A tyrosine on a helix, with acidic residues nearby and a β-strand alongside, marks this site on an AsnC family transcriptional regulator from Rhizobium. The binder is a 122-residue nanobody. Its structures and outcomes are all computer predictions, with nothing measured in the laboratory.

Target: MHPIFVQLQCAPGKTYEVADAVYQTELVSELYSTSGEYDLMLKVYIQEGQDIGKFINDNIANIPGIVRSLTTLTFKAF

Starting nanobody: QVQLVESGGGSVQPGESLRLSCQASGRALRDFFMAWYRQAPGKQRELVARILINGVTKYGDSAWGRFTISRDNTRNTVYLQMTSLNVEDTAVYYCNGILMDGGVIRRSGHYWGRGTQVTVSS

Computed backbone of the complex, before any changes:
């Protein structure tokens, strides 16, 4: 299991609905409300060898209210 | 420490109504995404209704049009008004809360009540 971080920009007034929908996928270990260009930050654990692009498309990108997303891969925790 | 306690369950006849209550303690209800789930014998737990922090509601297929979730933040209580009950609504009903603490949702902020039994029989 390896963590990645996904930031979501939400449509106006939709942040709580997106947060709920994202959390209900049961794929997110932590979800943060953030400031700046993005509204939410997700900490997501992925399995070794998992297709990250397919994972995002199948589980996250389809959620109504998401305007755009940014996935940050990680290589090593310090 | 957060505690959720359900009440209002009981035995009723088909066509009757019940109102379930879930009293939260330890934290203000306004900080929670709240839900009712149910589990009938031999079946998987299923969503009945959910109410988000901003008041938006969502309903499971079996509850659509018959059940209403609401919250009273001053009483720290979530309600499930159930109408037109039928035998298939017999289940243990569980209150669920997901805490958003300081803008963060974590697995450790996920809470369940012990459940309250609803029995619909003639």

Numbering runs sequentially along each chain, without an antibody scheme. The tyrosine is the target's Tyr23, which shares a helical face with Tyr16, Glu17, Asp20 and Gln24. The nanobody covers that face with Phe33 of CDR1, much of CDR2 and Ile98 of CDR3, while its Arg50 and Lys58 form salt bridges to Asp20. Further along CDR3, its backbone hydrogen-bonds to the target's strand at Leu31 and Ser33.

## R50Y/I105Y

In the R50Y/I105Y mutant, the predicted hold on the target is far weaker. The binder's Arg50 had paired with Asp20 and hydrogen-bonded to Gln24, and its Ile105 had rested against Tyr23 and Leu31. The mutant has no reliable pose; lost charge and added bulk are both plausible causes.

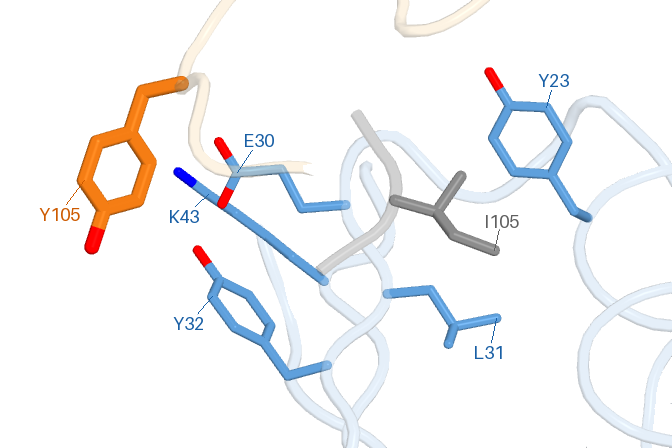
I105Y overlaid on the earlier pose near target Tyr23 and Leu31, with the old side chain gray, the new one orange and target residues blue. The close-ups each come from a single predicted structure, whose polar contacts are dashed; the text goes by what most predictions agree on, which may be fewer bonds.

## I105L/H110D

For I105L/H110D, the modelled interface binds better. Leu105 keeps the isoleucine's packing and its backbone bond to the target's Leu31. Where His110 only grazed the target's Tyr23, Asp110 packs against it and forms a hydrogen bond, and the binder's Arg107 also gains contacts there. Closer engagement of the tyrosine may explain the gain, and both mutations are carried forward.

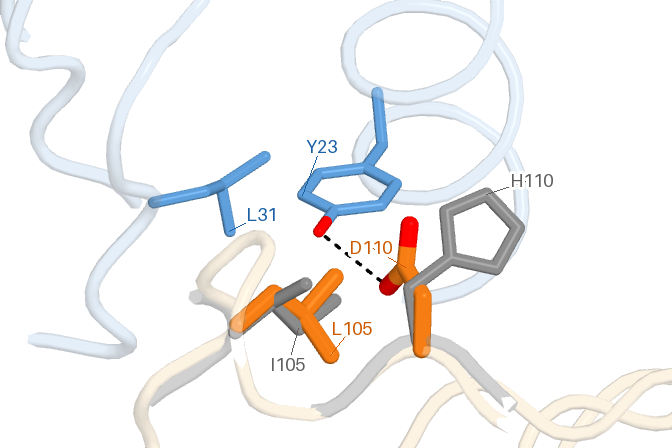
I105L and H110D beside target Tyr23 and Leu31.

## N54D/I98W/G109N

The prediction for N54D/I98W/G109N is a large improvement. Ile98 touched only the target's Tyr23, whereas the broad indole of Trp98 spans Asp20, Tyr23 and Gln24. The binder's Arg50 gains packing against Asp20, although Asp110 loses its packing against Tyr23. Asp54 meets the target's Tyr16 as asparagine did, and position 109 has no lasting contact before or after. Tryptophan is the likeliest contributor, but it is not tested alone. All three mutations are kept.

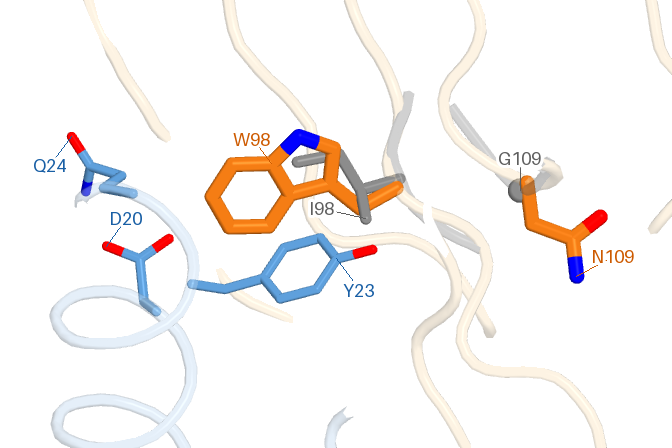
I98W and G109N, with target Asp20, Tyr23 and Gln24.

## D54N/W98I

Introduced into the best design so far, D54N/W98I is predicted to impair binding. Position 54 still meets the target's Tyr16, but Ile98 reaches only Tyr23. The binder's Leu52 loses Tyr16, while its Tyr37 gains a hydrogen bond to Gln24. Since Asn109 remains, it cannot by itself account for the preceding gain.

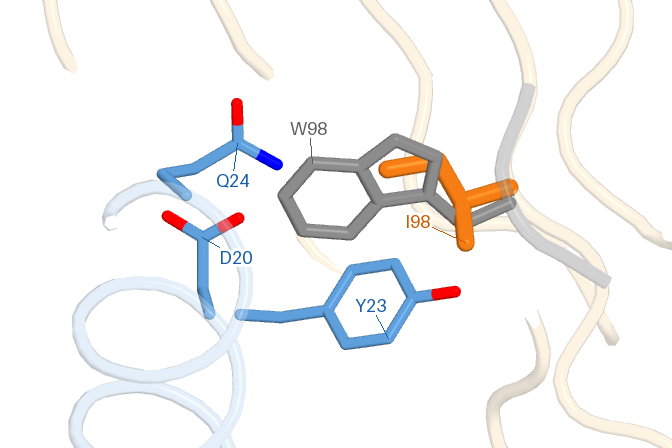
W98I facing target Asp20, Tyr23 and Gln24.

## F33S/D54A

With F33S/D54A, the computed hold on the target is much weaker. The binder's Phe33 had covered Tyr16 and Asp20, and its Asp54 also touched Tyr16. No dependable pose emerges, perhaps because the two small replacements leave that end of the helix poorly covered.

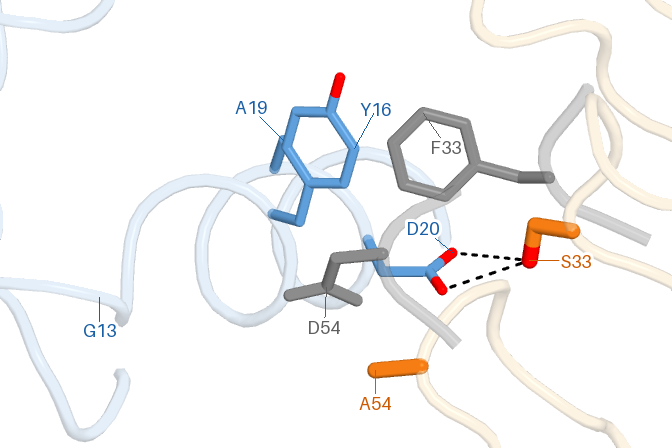
F33S and D54A near target Tyr16 and Asp20.

## R50Y/L52W/L105F

For R50Y/L52W/L105F, the interface is expected to bind far worse. Aromatic rings replace the binder's Arg50, a partner of Asp20, and two leucines: Leu52 against Tyr16, Glu17 and Asp20, and Leu105 against Tyr23 and Leu31. Crowding may compound the missing charge, but the pose is too uncertain to tell.

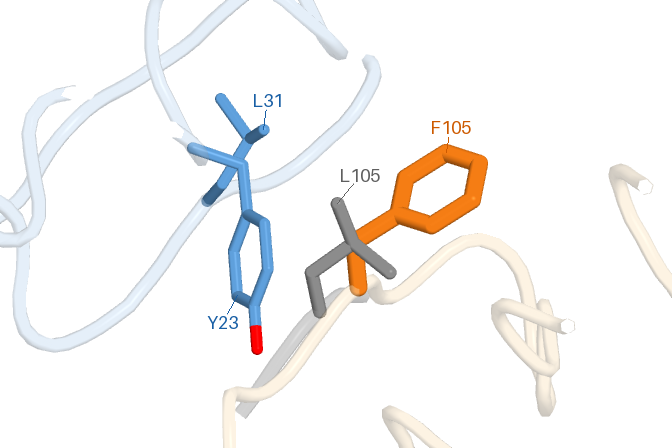
L105F beside target Tyr23 and Leu31.

## R50N/L105G

R50N/L105G is a major predicted setback. Asparagine lacks the reach and charge with which the binder's Arg50 met Asp20, and glycine has no side chain to lay against the target's Tyr23 and Leu31. The model cannot place this mutant with confidence.

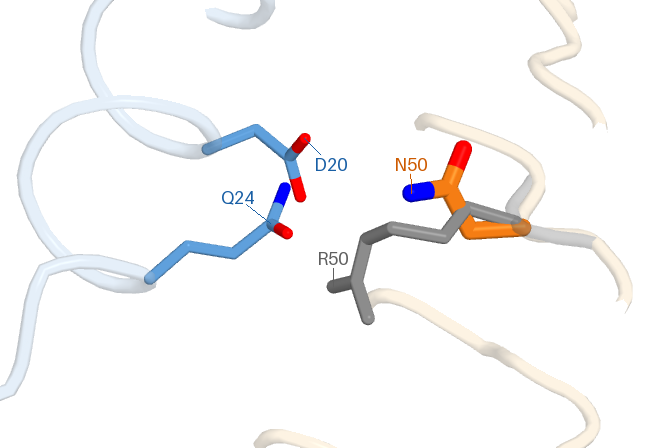
R50N overlaid on the earlier pose, with target Asp20 and Gln24.

## I53N/D54G/R106K

In the model, I53N/D54G/R106K severely impairs binding. The binder's Ile53 and Asp54 had packed against Tyr16, and its Arg106 formed a salt bridge with Glu30. Lysine preserves the charge, so reduced packing in CDR2 is a tempting explanation, but there is no trustworthy pose to check it against.

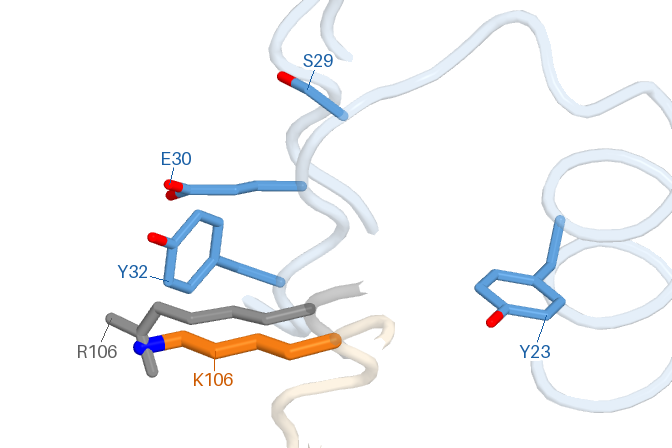
R106K near target Tyr23 and Glu30.

## F33V/W98M/D110G

In the F33V/W98M/D110G mutant, the predicted hold is far weaker. The binder gives up two aromatic rings that together covered the helix from Tyr16 to Gln24, along with the side chain that hydrogen-bonded to Tyr23. No convincing pose remains, and the three losses cannot be separated.

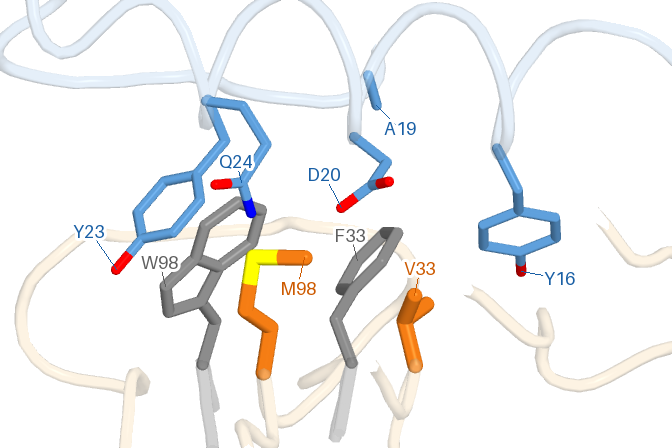
W98M and F33V along target Tyr16, Asp20, Tyr23 and Gln24.

## I53M/V104K

For I53M/V104K, the computed interface binds worse. Met53 still touches the target's Tyr16, and Lys104 its Tyr32. However, the binder's Arg106 loses both its packing and its salt bridge with Glu30. A new positive charge two residues away may disturb that pairing, though the methionine could also contribute.

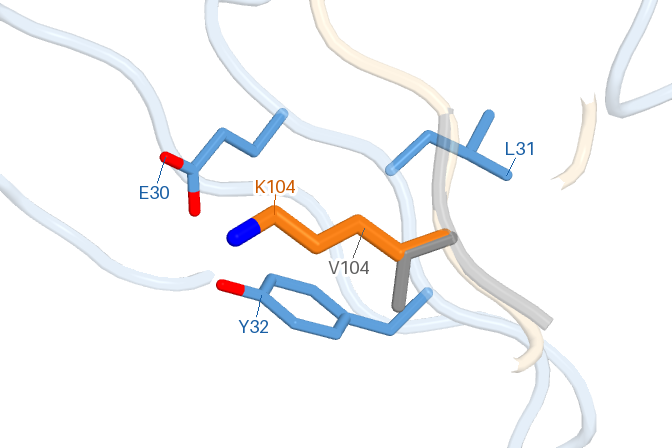
V104K beside target Glu30, Leu31 and Tyr32.

## V56G/W98I

The modelled result for V56G/W98I is a large setback. Gly56 loses the valine's contact with the target's Glu17, and Ile98 again reaches only Tyr23. The binder's Arg50 also stops packing against Asp20, and its Leu52 against Tyr16. The drop exceeds that of D54N/W98I, suggesting that Val56 matters too.

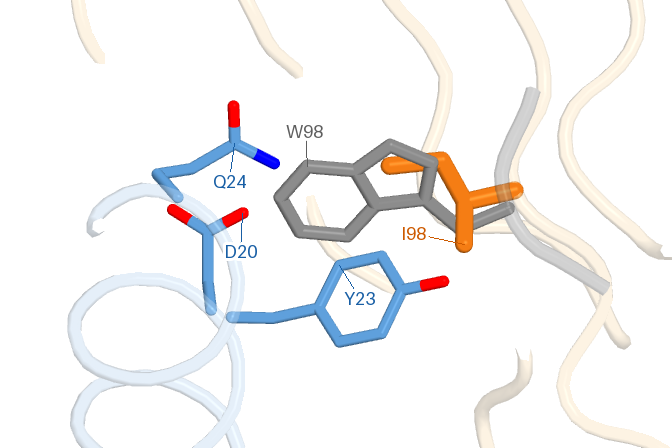
W98I with target Asp20, Tyr23 and Gln24.

## D54S/W98R

D54S/W98R is predicted to impair binding greatly. Ser54 still meets the target's Tyr16. Arg98 keeps Tyr23, hydrogen-bonds to Gln24 and forms a salt bridge with Glu26, but no longer packs on Asp20 or Gln24. The binder's Arg50 and Arg107 gain polar contacts as well. These additions do not explain the decline; exposed polar pairs may simply be worth less than the surface tryptophan buries.

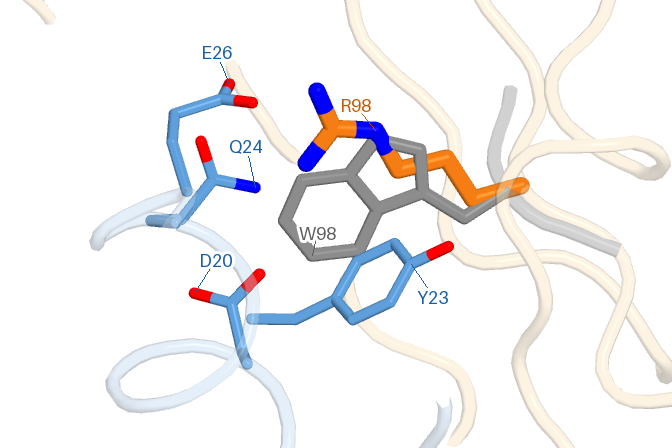
W98R among target Asp20, Tyr23, Gln24 and Glu26.

## R50K/L52R/V56Q

With R50K/L52R/V56Q, the expected hold is much weaker, and the pose is unresolved. Lysine retains the charge at binder position 50, while polar side chains replace Leu52 and Val56, which both packed against the target's Glu17. Even on an acidic helix, extra positive charge apparently cannot make up for these changes in shape and packing.

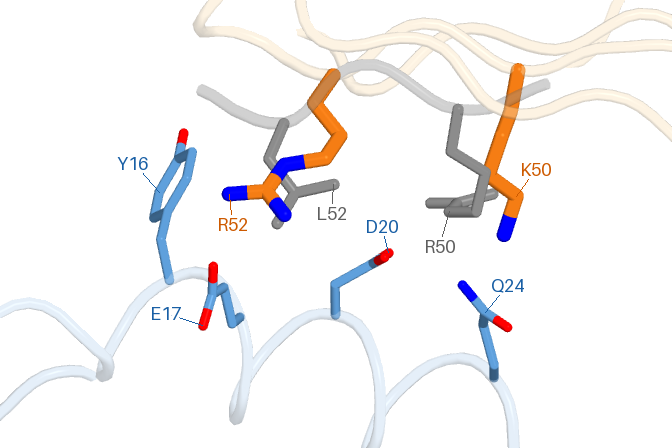
L52R and R50K near target Tyr16, Glu17, Asp20 and Gln24.

## R50L/L52V

For R50L/L52V, the modelled interface binds far worse and has no credible pose. Leucine cannot reproduce Arg50's salt bridge to the target's Asp20. Valine is hydrophobic but shorter than Leu52, and may not span Tyr16, Glu17 and Asp20.

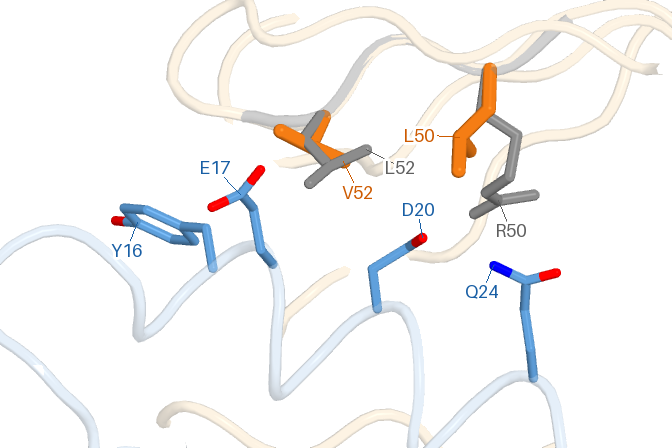
L52V and R50L overlaid on the earlier pose, with target Tyr16, Glu17, Asp20 and Gln24.

## F33L/R50S/L52S

The forecast for F33L/R50S/L52S is a severe setback. All three original binder residues touched the target's Asp20, and Phe33 and Leu52 also met Tyr16. Smaller side chains probably hollow out this patch, although the mutant's placement is uncertain.

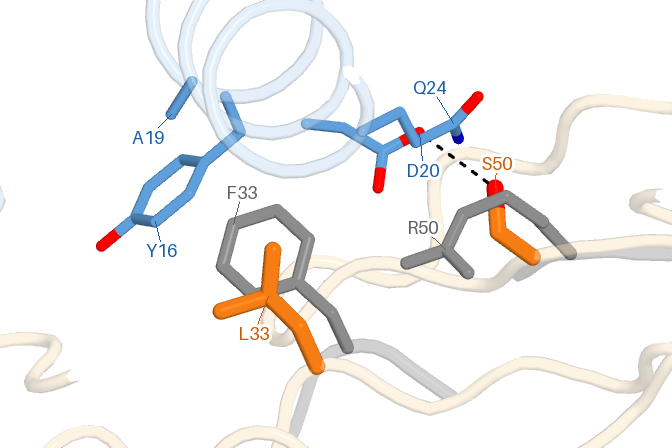
R50S and F33L near target Tyr16, Asp20 and Gln24.

## V56N/K58R/W98K

Introducing V56N/K58R/W98K sharply impairs predicted binding. Asn56 loses steady contact with the target's Glu17, and Arg58 bridges to Glu17 where Lys58 had paired with Asp20. Lys98 touches only Tyr23, and the binder's Leu52 loses Tyr16. The relocated salt bridge does not appear to offset the thinner packing.

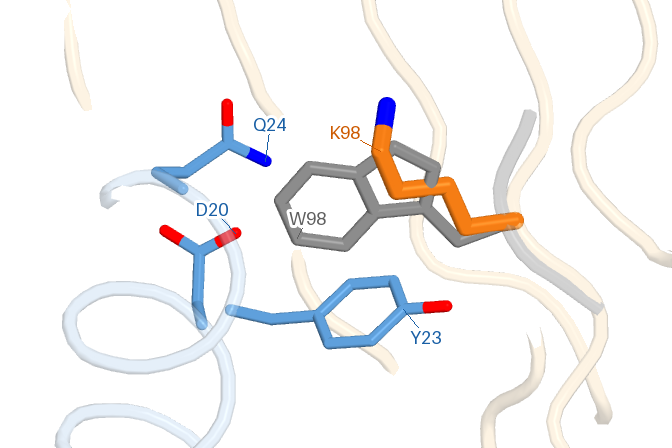
W98K facing target Asp20, Tyr23 and Gln24.

## What the target wants

The best design overall carries N54D/I98W/I105L/G109N/H110D. It has a confidently modelled interface and is predicted to bind far better than the starting nanobody.

Final nanobody: QVQLVESGGGSVQPGESLRLSCQASGRALRDFFMAWYRQAPGKQRELVARILIDGVTKYGDSAWGRFTISRDNTRNTVYLQMTSLNVEDTAVYYCNGWLMDGGVLRRSNDYWGRGTQVTVSS

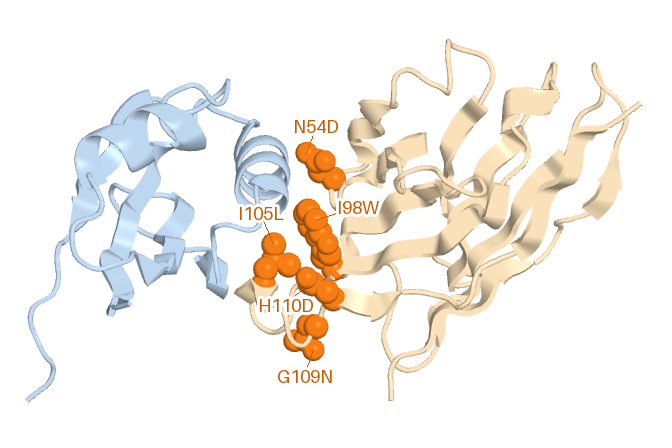
The whole final complex, with the target pale blue, the binder pale orange and the side chains that differ from the start as orange spheres.

The predictions favor broad packing over the target's helix. Tryptophan at binder position 98 covers Asp20, Tyr23 and Gln24, while Phe33, Leu52, Ile53 and Val56 supply hydrophobic surface around Tyr16 and Glu17, with Asp54 alongside. Within that packing, Arg50 and Lys58 answer the charge of the target's Asp20.

Toward the strand, the favored binder has a medium aliphatic residue at 105 against Tyr23 and Leu31, valine at 104 against Tyr32, and arginine at 106 paired with Glu30. Backbone bonds from positions 103 and 105 secure the strand, and Arg107 and Asp110 engage Tyr23.

The models argue against shrinking Phe33, replacing Arg50, Leu52 or Trp98, putting glycine or an aromatic ring at 105, and trading packing for extra charges. Because every mutant combines several mutations, these preferences are inferred from recurring patterns, and none is established for a single position alone.